Substitutions in a Helical Minibinder for Rubrerythrin

An asparagine stood among the leucines on one helix of the target, rubrerythrin, offering hydrogen bonds in an otherwise oily patch. Charged residues lay toward one end of this helix and a tyrosine toward the other, with a loop running alongside. A 74-residue minibinder was set against this site and varied by substitution, each candidate being made from the best design so far, called the working design. All complexes described here were computed models, and the binding outcomes were predicted from them rather than measured.

Target sequence: MNIYRCTICGEASIAEKRPSDCPLCGAKKRYIKELEKVKGDDLFVVKKLSDESKKNLLLALNMETYNASFYKCASVNGDVETVKAVFKRLAKVAREHADIARKFLGLDPIILQEEECSLVSAENLQKAAVRCLEAVEFYKKAATEARESKISTFFKAMIDAEEEGGIVAKKMLNSGNQ

Starting binder sequence: NEEDEEEEELKEEIRKAHERFYRPIQEYIEVKKRGSPGSEEEAERLNEKAFKAYEETQRLRLKLYEFRRRMRRR

Computed backbone of the complex, before any changes:
Amino acid sequence: MNIYRCTICGEASIAEKRPSDCPLCGAKKRYIKELEKVKGDDLFVVKKLSDESKKNLLLALNMETYNASFYKCASVNGDVETVKAVFKRLAKVAREHADIARKFLGLDPIILQEEECSLVSAENLQKAAVRCLEAVEFYKKAATEARESKISTFFKAMIDAEEEGGIVAKKMLNSGNQ
Amino acid sequence: NEEDEEEEELKEEIRKAHERFYRPIQEYIEVKKRGSPGSEEEAERLNEKAFKAYEETQRLRLKLYEFRRRMRRR
């Protein structure tokens, strides 16, 4: 048994071998390191954020907060239980993405509100696919604008996580809720 | 009824506060495109304005959350 740490969100994992993705934020295996190789507890400390990164982190925080609120609504409302369970995971992941962004900014913990969503799970999946696509496009642009390695790495890790969320939503739409 | 009207009014306040968040961001993008002298100071000011608007939006969201909790307690 080994101890691994996600370099994106800081979540620890105890496993026989390195996890394929972070169970909290969805960051890919390449961001998960052995505990002794992750030095310090300054994971979210950046001495001087550029104005561009401040703007993009604030936009990310806002987008992920809205997405988490929508996914939470869809996890409770809807007509297909398996889809609602997927939205429960999407809400958790989006909330963690928002939490990372607010930590970089030095802001207080996020507050989610109930957001409107559909009582038809298929409509919620369609909206989720759009939100994930928009997030991918945002994070791609934000990554090219970031000069700080920690910020650029975070934005790049989010591209992969949002791409996976979009693929899941589309698969569930096509399978008729399998 | 009066509780529904109060909730809708608070939702409208949140929408307005959120618009005040986006406006400085849009101005920031335009200022950076121009690149004129003094644009860096203006960009910093616009970021601060967006931060304050985001914090106000969060305060209003907390207020709505507390309102809804009281209504559910009957």

At the start, the binder's first helix lay along the target helix from Asp51 to Tyr66 and hydrogen-bonded to the asparagine, Asn62. Its second helix touched the same target helix and reached the target loop between Leu107 and Glu114.

1. The binder was altered by changing arginine 72 to lysine, at a second-helix position that formed a salt bridge with target Glu114. Its predicted grip stayed about as it was, and the substitution was not kept. Lys72 made no steady contact with the target, which suggested that this salt bridge contributed little.

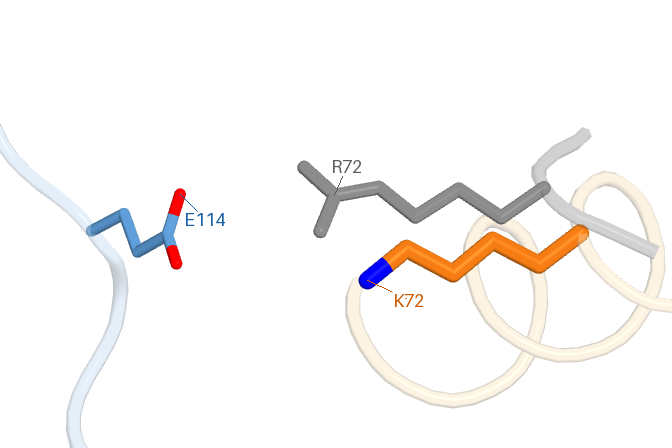
Arginine 72 to lysine beside target Glu114, with the old side chain in gray, the new one in orange and the target residue in blue. Dashes in these pictures mark polar contacts in a single prediction; the text goes by what most predictions agree on, which may be fewer bonds.

2. Serine 36 to threonine changed a binder loop residue that had no lasting contact with the target. In predicted binding, candidate and working design were roughly tied, so serine remained. Thr36 also stayed clear of the target, and its extra methyl group presumably had nothing to act on.

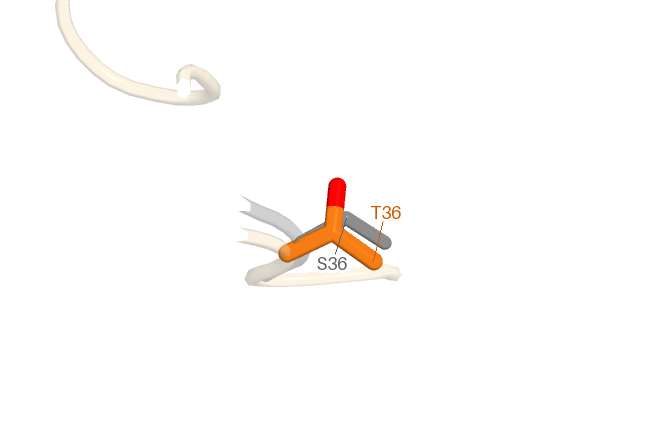
Serine 36 to threonine, with no target residue near enough to be drawn.

3. Histidine 18 to phenylalanine replaced a first-helix residue that packed against target Asn62 and Tyr66 and hydrogen-bonded to both. The substitution strongly disfavored predicted binding and was discarded. The candidate could not be placed reliably on the target. A phenyl ring lacks histidine's nitrogens, so the loss of hydrogen bonding was a likely cause.

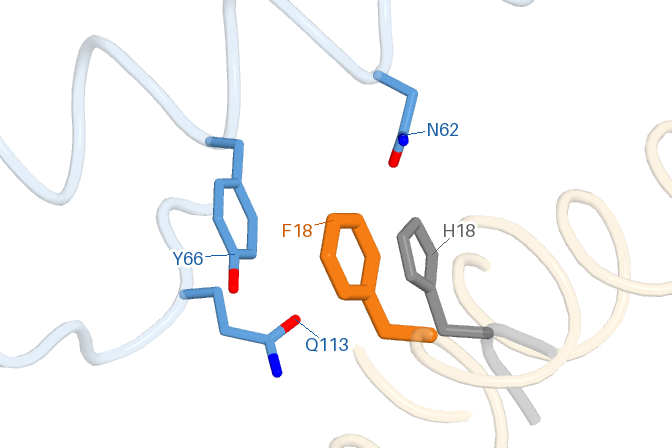
Histidine 18 to phenylalanine, with target Asn62, Tyr66 and Gln113.

4. Phenylalanine 51 to glutamate put a charge on the second helix, where the ring had rested against target Lys54, Leu58, Leu105 and Leu107. According to the prediction, this candidate bound better, and it became the working design. Glu51 formed a salt bridge with target Lys54 while still touching Leu58 and Leu107, apparently suiting a border between charged and nonpolar surface. Elsewhere, binder Asn47 gained packing with target Lys54 and Lys55, and binder Arg61 with target Ile111, while binder Tyr54 lost touch with target Leu58.

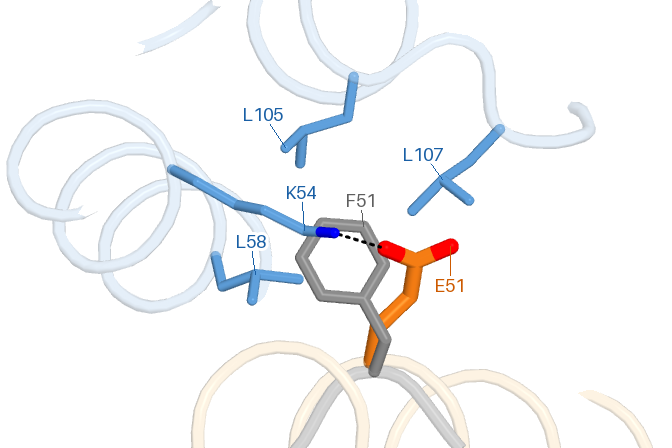
Phenylalanine 51 to glutamate, with target Lys54, Leu58, Leu105 and Leu107.

5. The first helix was altered by changing isoleucine 25 to tryptophan, where the isoleucine had nestled against target Lys55 and Leu59. The binder's modeled grip was greatly loosened, and isoleucine was retained. No dependable arrangement of the complex emerged, probably because the large indole ring did not fit the space between the helices.

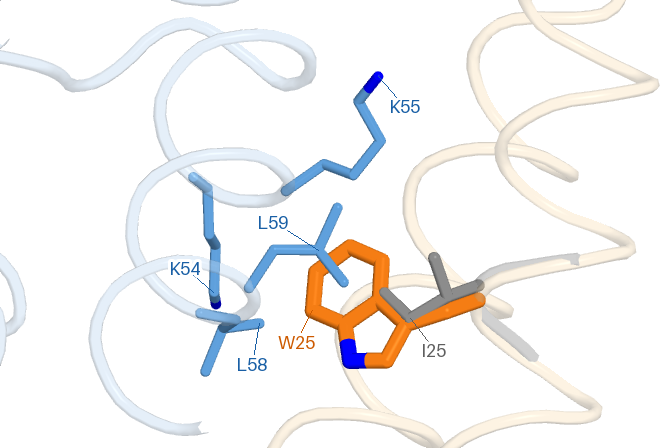
Isoleucine 25 to tryptophan, laid onto the earlier design's pose, with target Lys54, Lys55, Leu58 and Leu59.

6. Asparagine 47 to alanine shortened a second-helix residue that hydrogen-bonded to the backbone of target Asp51 and lay against Lys54 and Lys55. The predicted advantage went to the working design by a wide margin, so it stood. The candidate's position on the target was uncertain. Alanine gave up both the polar group and some of the reach, and this comparison alone could not tell which mattered.

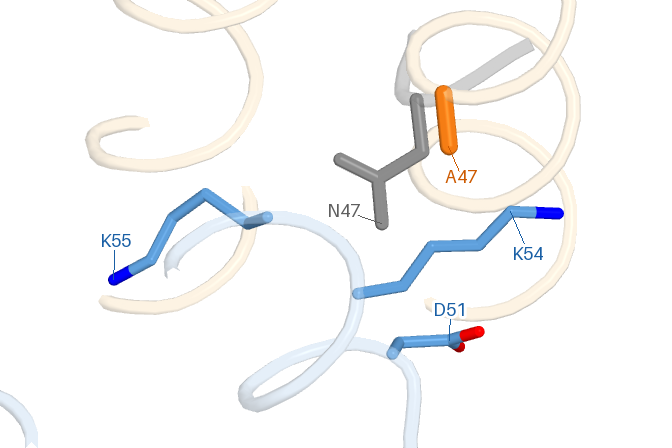
Asparagine 47 to alanine, with target Asp51, Lys54 and Lys55.

7. Lysine 11 to arginine and arginine 61 to valine were made together. Lys11, on the first helix, had no steady target partner, whereas Arg61, on the second, hydrogen-bonded to target Tyr66 and packed against Tyr66, Ile111 and Gln113. The pair heavily disfavored computed binding and was dropped. The binder shifted on the target, neither new residue held a contact, and binder Leu64 parted from target Gln113. The change at the interface was the likelier cause, but neither substitution was tested alone.

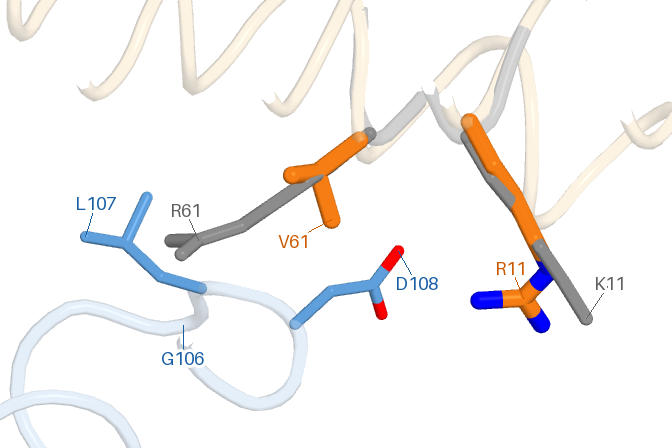
Arginine 61 to valine and lysine 11 to arginine, with the old binder laid onto the new pose near target Gly106, Leu107 and Asp108.

8. Phenylalanine 21 to leucine was paired with leucine 64 to isoleucine. On the first helix, Phe21 had covered target Leu58, Leu59 and Asn62, and on the second, Leu64 had touched target Gln113. The candidate was predicted to bind far worse than the working design and was set aside. It yielded no trustworthy binding arrangement. Losing a broad ring over the target's leucines was a plausible explanation, although the change at position 64 could have contributed.

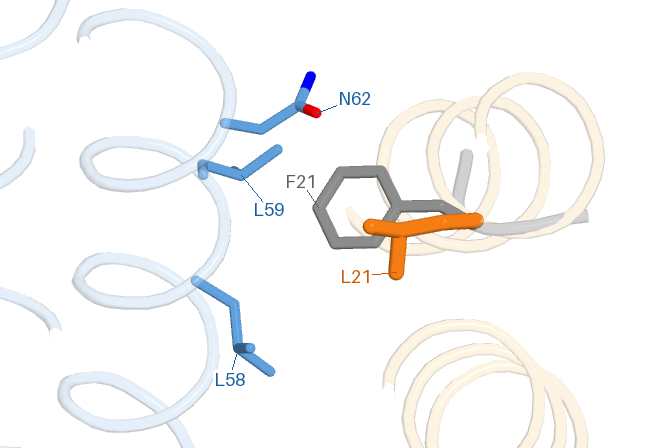
Phenylalanine 21 to leucine, with target Leu58, Leu59 and Asn62.

9. The binder was altered by changing asparagine 47 to leucine, again replacing the residue that bonded to the backbone of target Asp51 and touched Lys54 and Lys55. Its predicted grip tightened, and the substitution was carried forward. Leu47 packed against all three target residues. Given the alanine result, filling this space seemed to matter more than the hydrogen bond. The gain came even though binder Glu44 drew near the like-charged target Asp51, binder Tyr28 lost a hydrogen bond to that residue's backbone, and binder Leu64 left target Gln113.

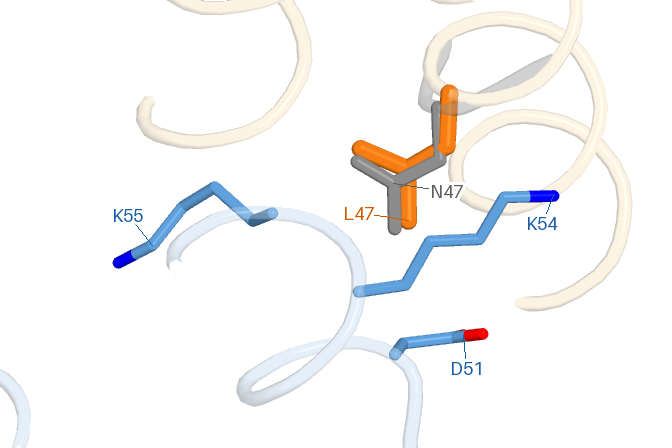
Asparagine 47 to leucine, with target Asp51, Lys54 and Lys55.

10. Arginine 61 to alanine cut back the binder side chain that now hydrogen-bonded to target Tyr66 and leaned on Tyr66 and Gln113. The predicted advantage went to the candidate, which became the working design. Ala61 packed against target Ile111. Binder Thr57 gained a backbone hydrogen bond to target Gln113, and binder Gln58 and Leu64 met target Ile110 and Glu114, respectively, although binder His18 lost its hydrogen bond to target Tyr66. A very small side chain probably let the second helix settle against the loop, as the branched valine of candidate 7 may not have done.

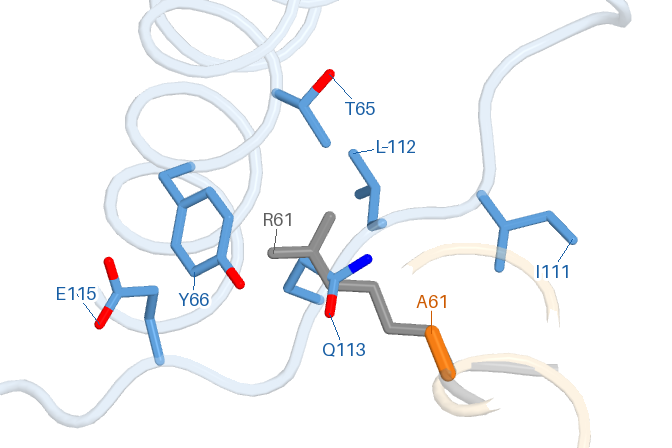
Arginine 61 to alanine, with target Thr65, Tyr66, Ile111, Leu112, Gln113 and Glu115.

11. Lysine 32 to serine and alanine 43 to lysine changed one residue on each binder helix. Lys32 had grazed target Asp51 and Glu52, and Ala43 had grazed Asp51. Together they had a roughly neutral influence on predicted binding and were not adopted. Ser32 only brushed target Glu52, and Lys43 only brushed Asp51, so the relocated positive charge apparently found no firm partner.

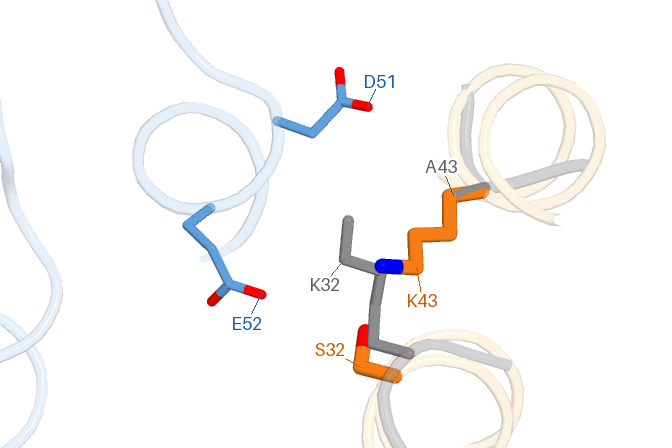
Alanine 43 to lysine and lysine 32 to serine, with target Asp51 and Glu52.

12. Arginine 68 to leucine replaced a second-helix residue that lay against target Glu114 and formed a salt bridge with it. According to the prediction, the candidate bound far worse, and arginine stayed. Leu68 held no contact, and the links from binder Thr57 to target Gln113 and from binder Leu64 to target Glu114 also disappeared. Unlike the bridge from position 72, this one seemed to fasten the helix to the loop.

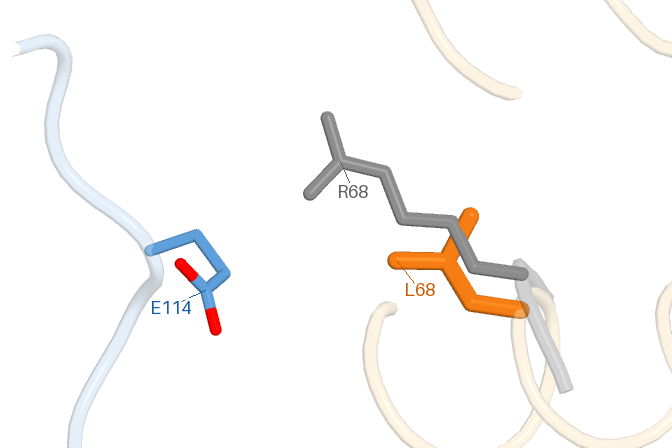
Arginine 68 to leucine, with target Glu114.

13. The binder was altered by changing leucine 47 to arginine, where the leucine had fitted against target Asp51, Lys54 and Lys55. Its computed grip was sharply loosened, so leucine was kept. The model gave no reliable placement. Although arginine might have paired with the aspartate, it was probably too long, or unwelcome beside the positively charged lysines.

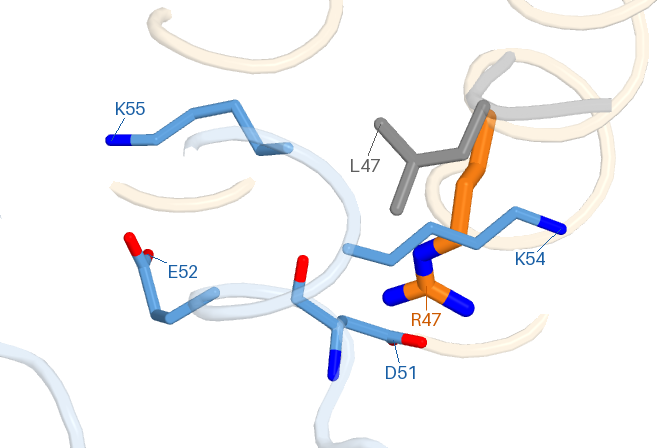
Leucine 47 to arginine, laid onto the earlier design's pose, with target Asp51, Glu52, Lys54 and Lys55.

14. Tyrosine 65 to lysine changed a second-helix residue with no consistent target contact. The working design held a large predicted advantage and was retained. Lys65 likewise had no partner, but the backbone hydrogen bond between binder Thr57 and target Gln113 was lost. The effect may have been indirect, and the contacts did not explain its size.

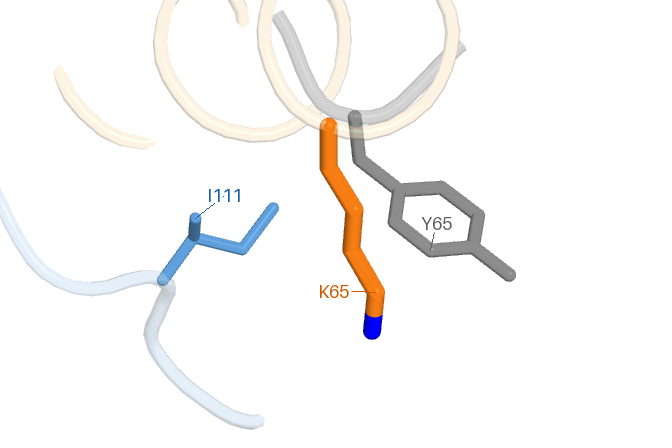
Tyrosine 65 to lysine, with the old binder laid onto the new pose near target Ile111.

15. Glutamate 44 to alanine removed a negative charge on the second helix that sat close to target Asp51. The substitution had little influence on predicted binding, and glutamate remained. Ala44 made only glancing contact with the aspartate, and any repulsion it relieved had presumably been weak.

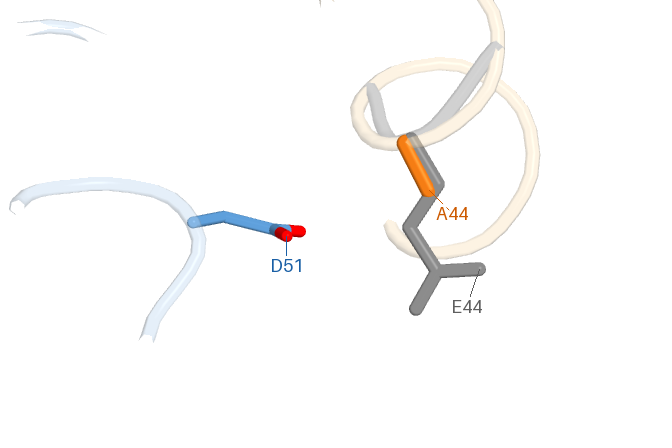
Glutamate 44 to alanine, with target Asp51.

16. Histidine 18 to asparagine and tyrosine 28 to phenylalanine were combined on the first helix. His18 had hydrogen-bonded to target Asn62 and touched Tyr66. Tyr28 had lain against target Asp51, Glu52 and Lys55, hydrogen-bonding to the side chain and backbone of Glu52. The candidate was predicted to bind better than the working design, and both substitutions were kept. Asn18 preserved the histidine's contacts, consistent with a need for a polar group there. Phe28 kept the packing without the hydrogen bonds, and binder Lys32 now packed against target Asp51 and formed a salt bridge with it. Neither substitution could be credited separately.

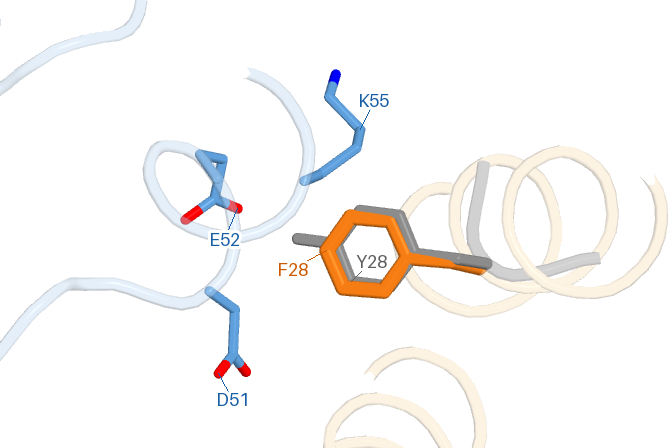
Tyrosine 28 to phenylalanine, with target Asp51, Glu52 and Lys55.

Candidate 16 was the best design overall, carrying Asn18, Phe28, Leu47, Glu51 and Ala61 in place of the starting residues. It was predicted to bind far better than the starting binder, and its interface was modeled with confidence.

Final binder sequence: NEEDEEEEELKEEIRKANERFYRPIQEFIEVKKRGSPGSEEEAERLLEKAEKAYEETQRLALKLYEFRRRMRRR

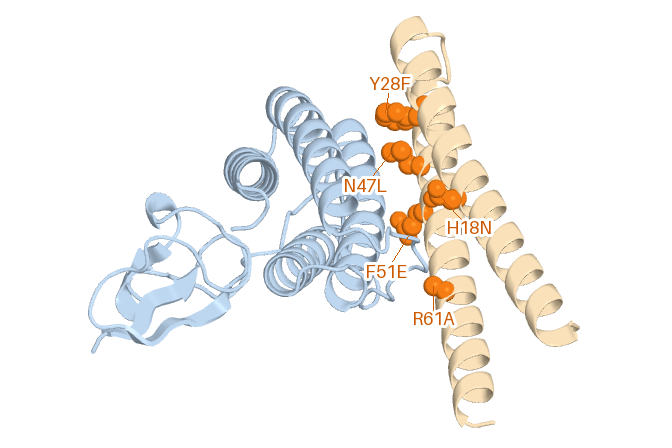
The whole final complex, with the target in pale blue, the binder in pale orange and the side chains that differ from the start as orange spheres.

Along the target helix, the predictions favored hydrogen-bonding partners for Asn62, supplied by binder Asn18 and Tyr22, next to closely fitted nonpolar residues, binder Phe21 and Ile25, over the target's leucines. At the charged end they favored a medium-sized, uncharged side chain at binder position 47, with leucine the best tried, accompanied in the final design by a ring at 28 and lysine at 32. Glutamate was preferred to phenylalanine at binder position 51, although the final model retained only its packing against target Leu58 and Leu107, without the salt bridge.

Along the target loop, the predictions favored a small residue at binder position 61, arginine at 68 to pair with target Glu114, and, for unclear reasons, tyrosine over lysine at 65. They weighed against binders with phenylalanine at 18, tryptophan at 25, alanine or arginine at 47, or leucine at 68. Leucine at 21 and valine at 61 were also suspect, though each was tried only alongside another substitution.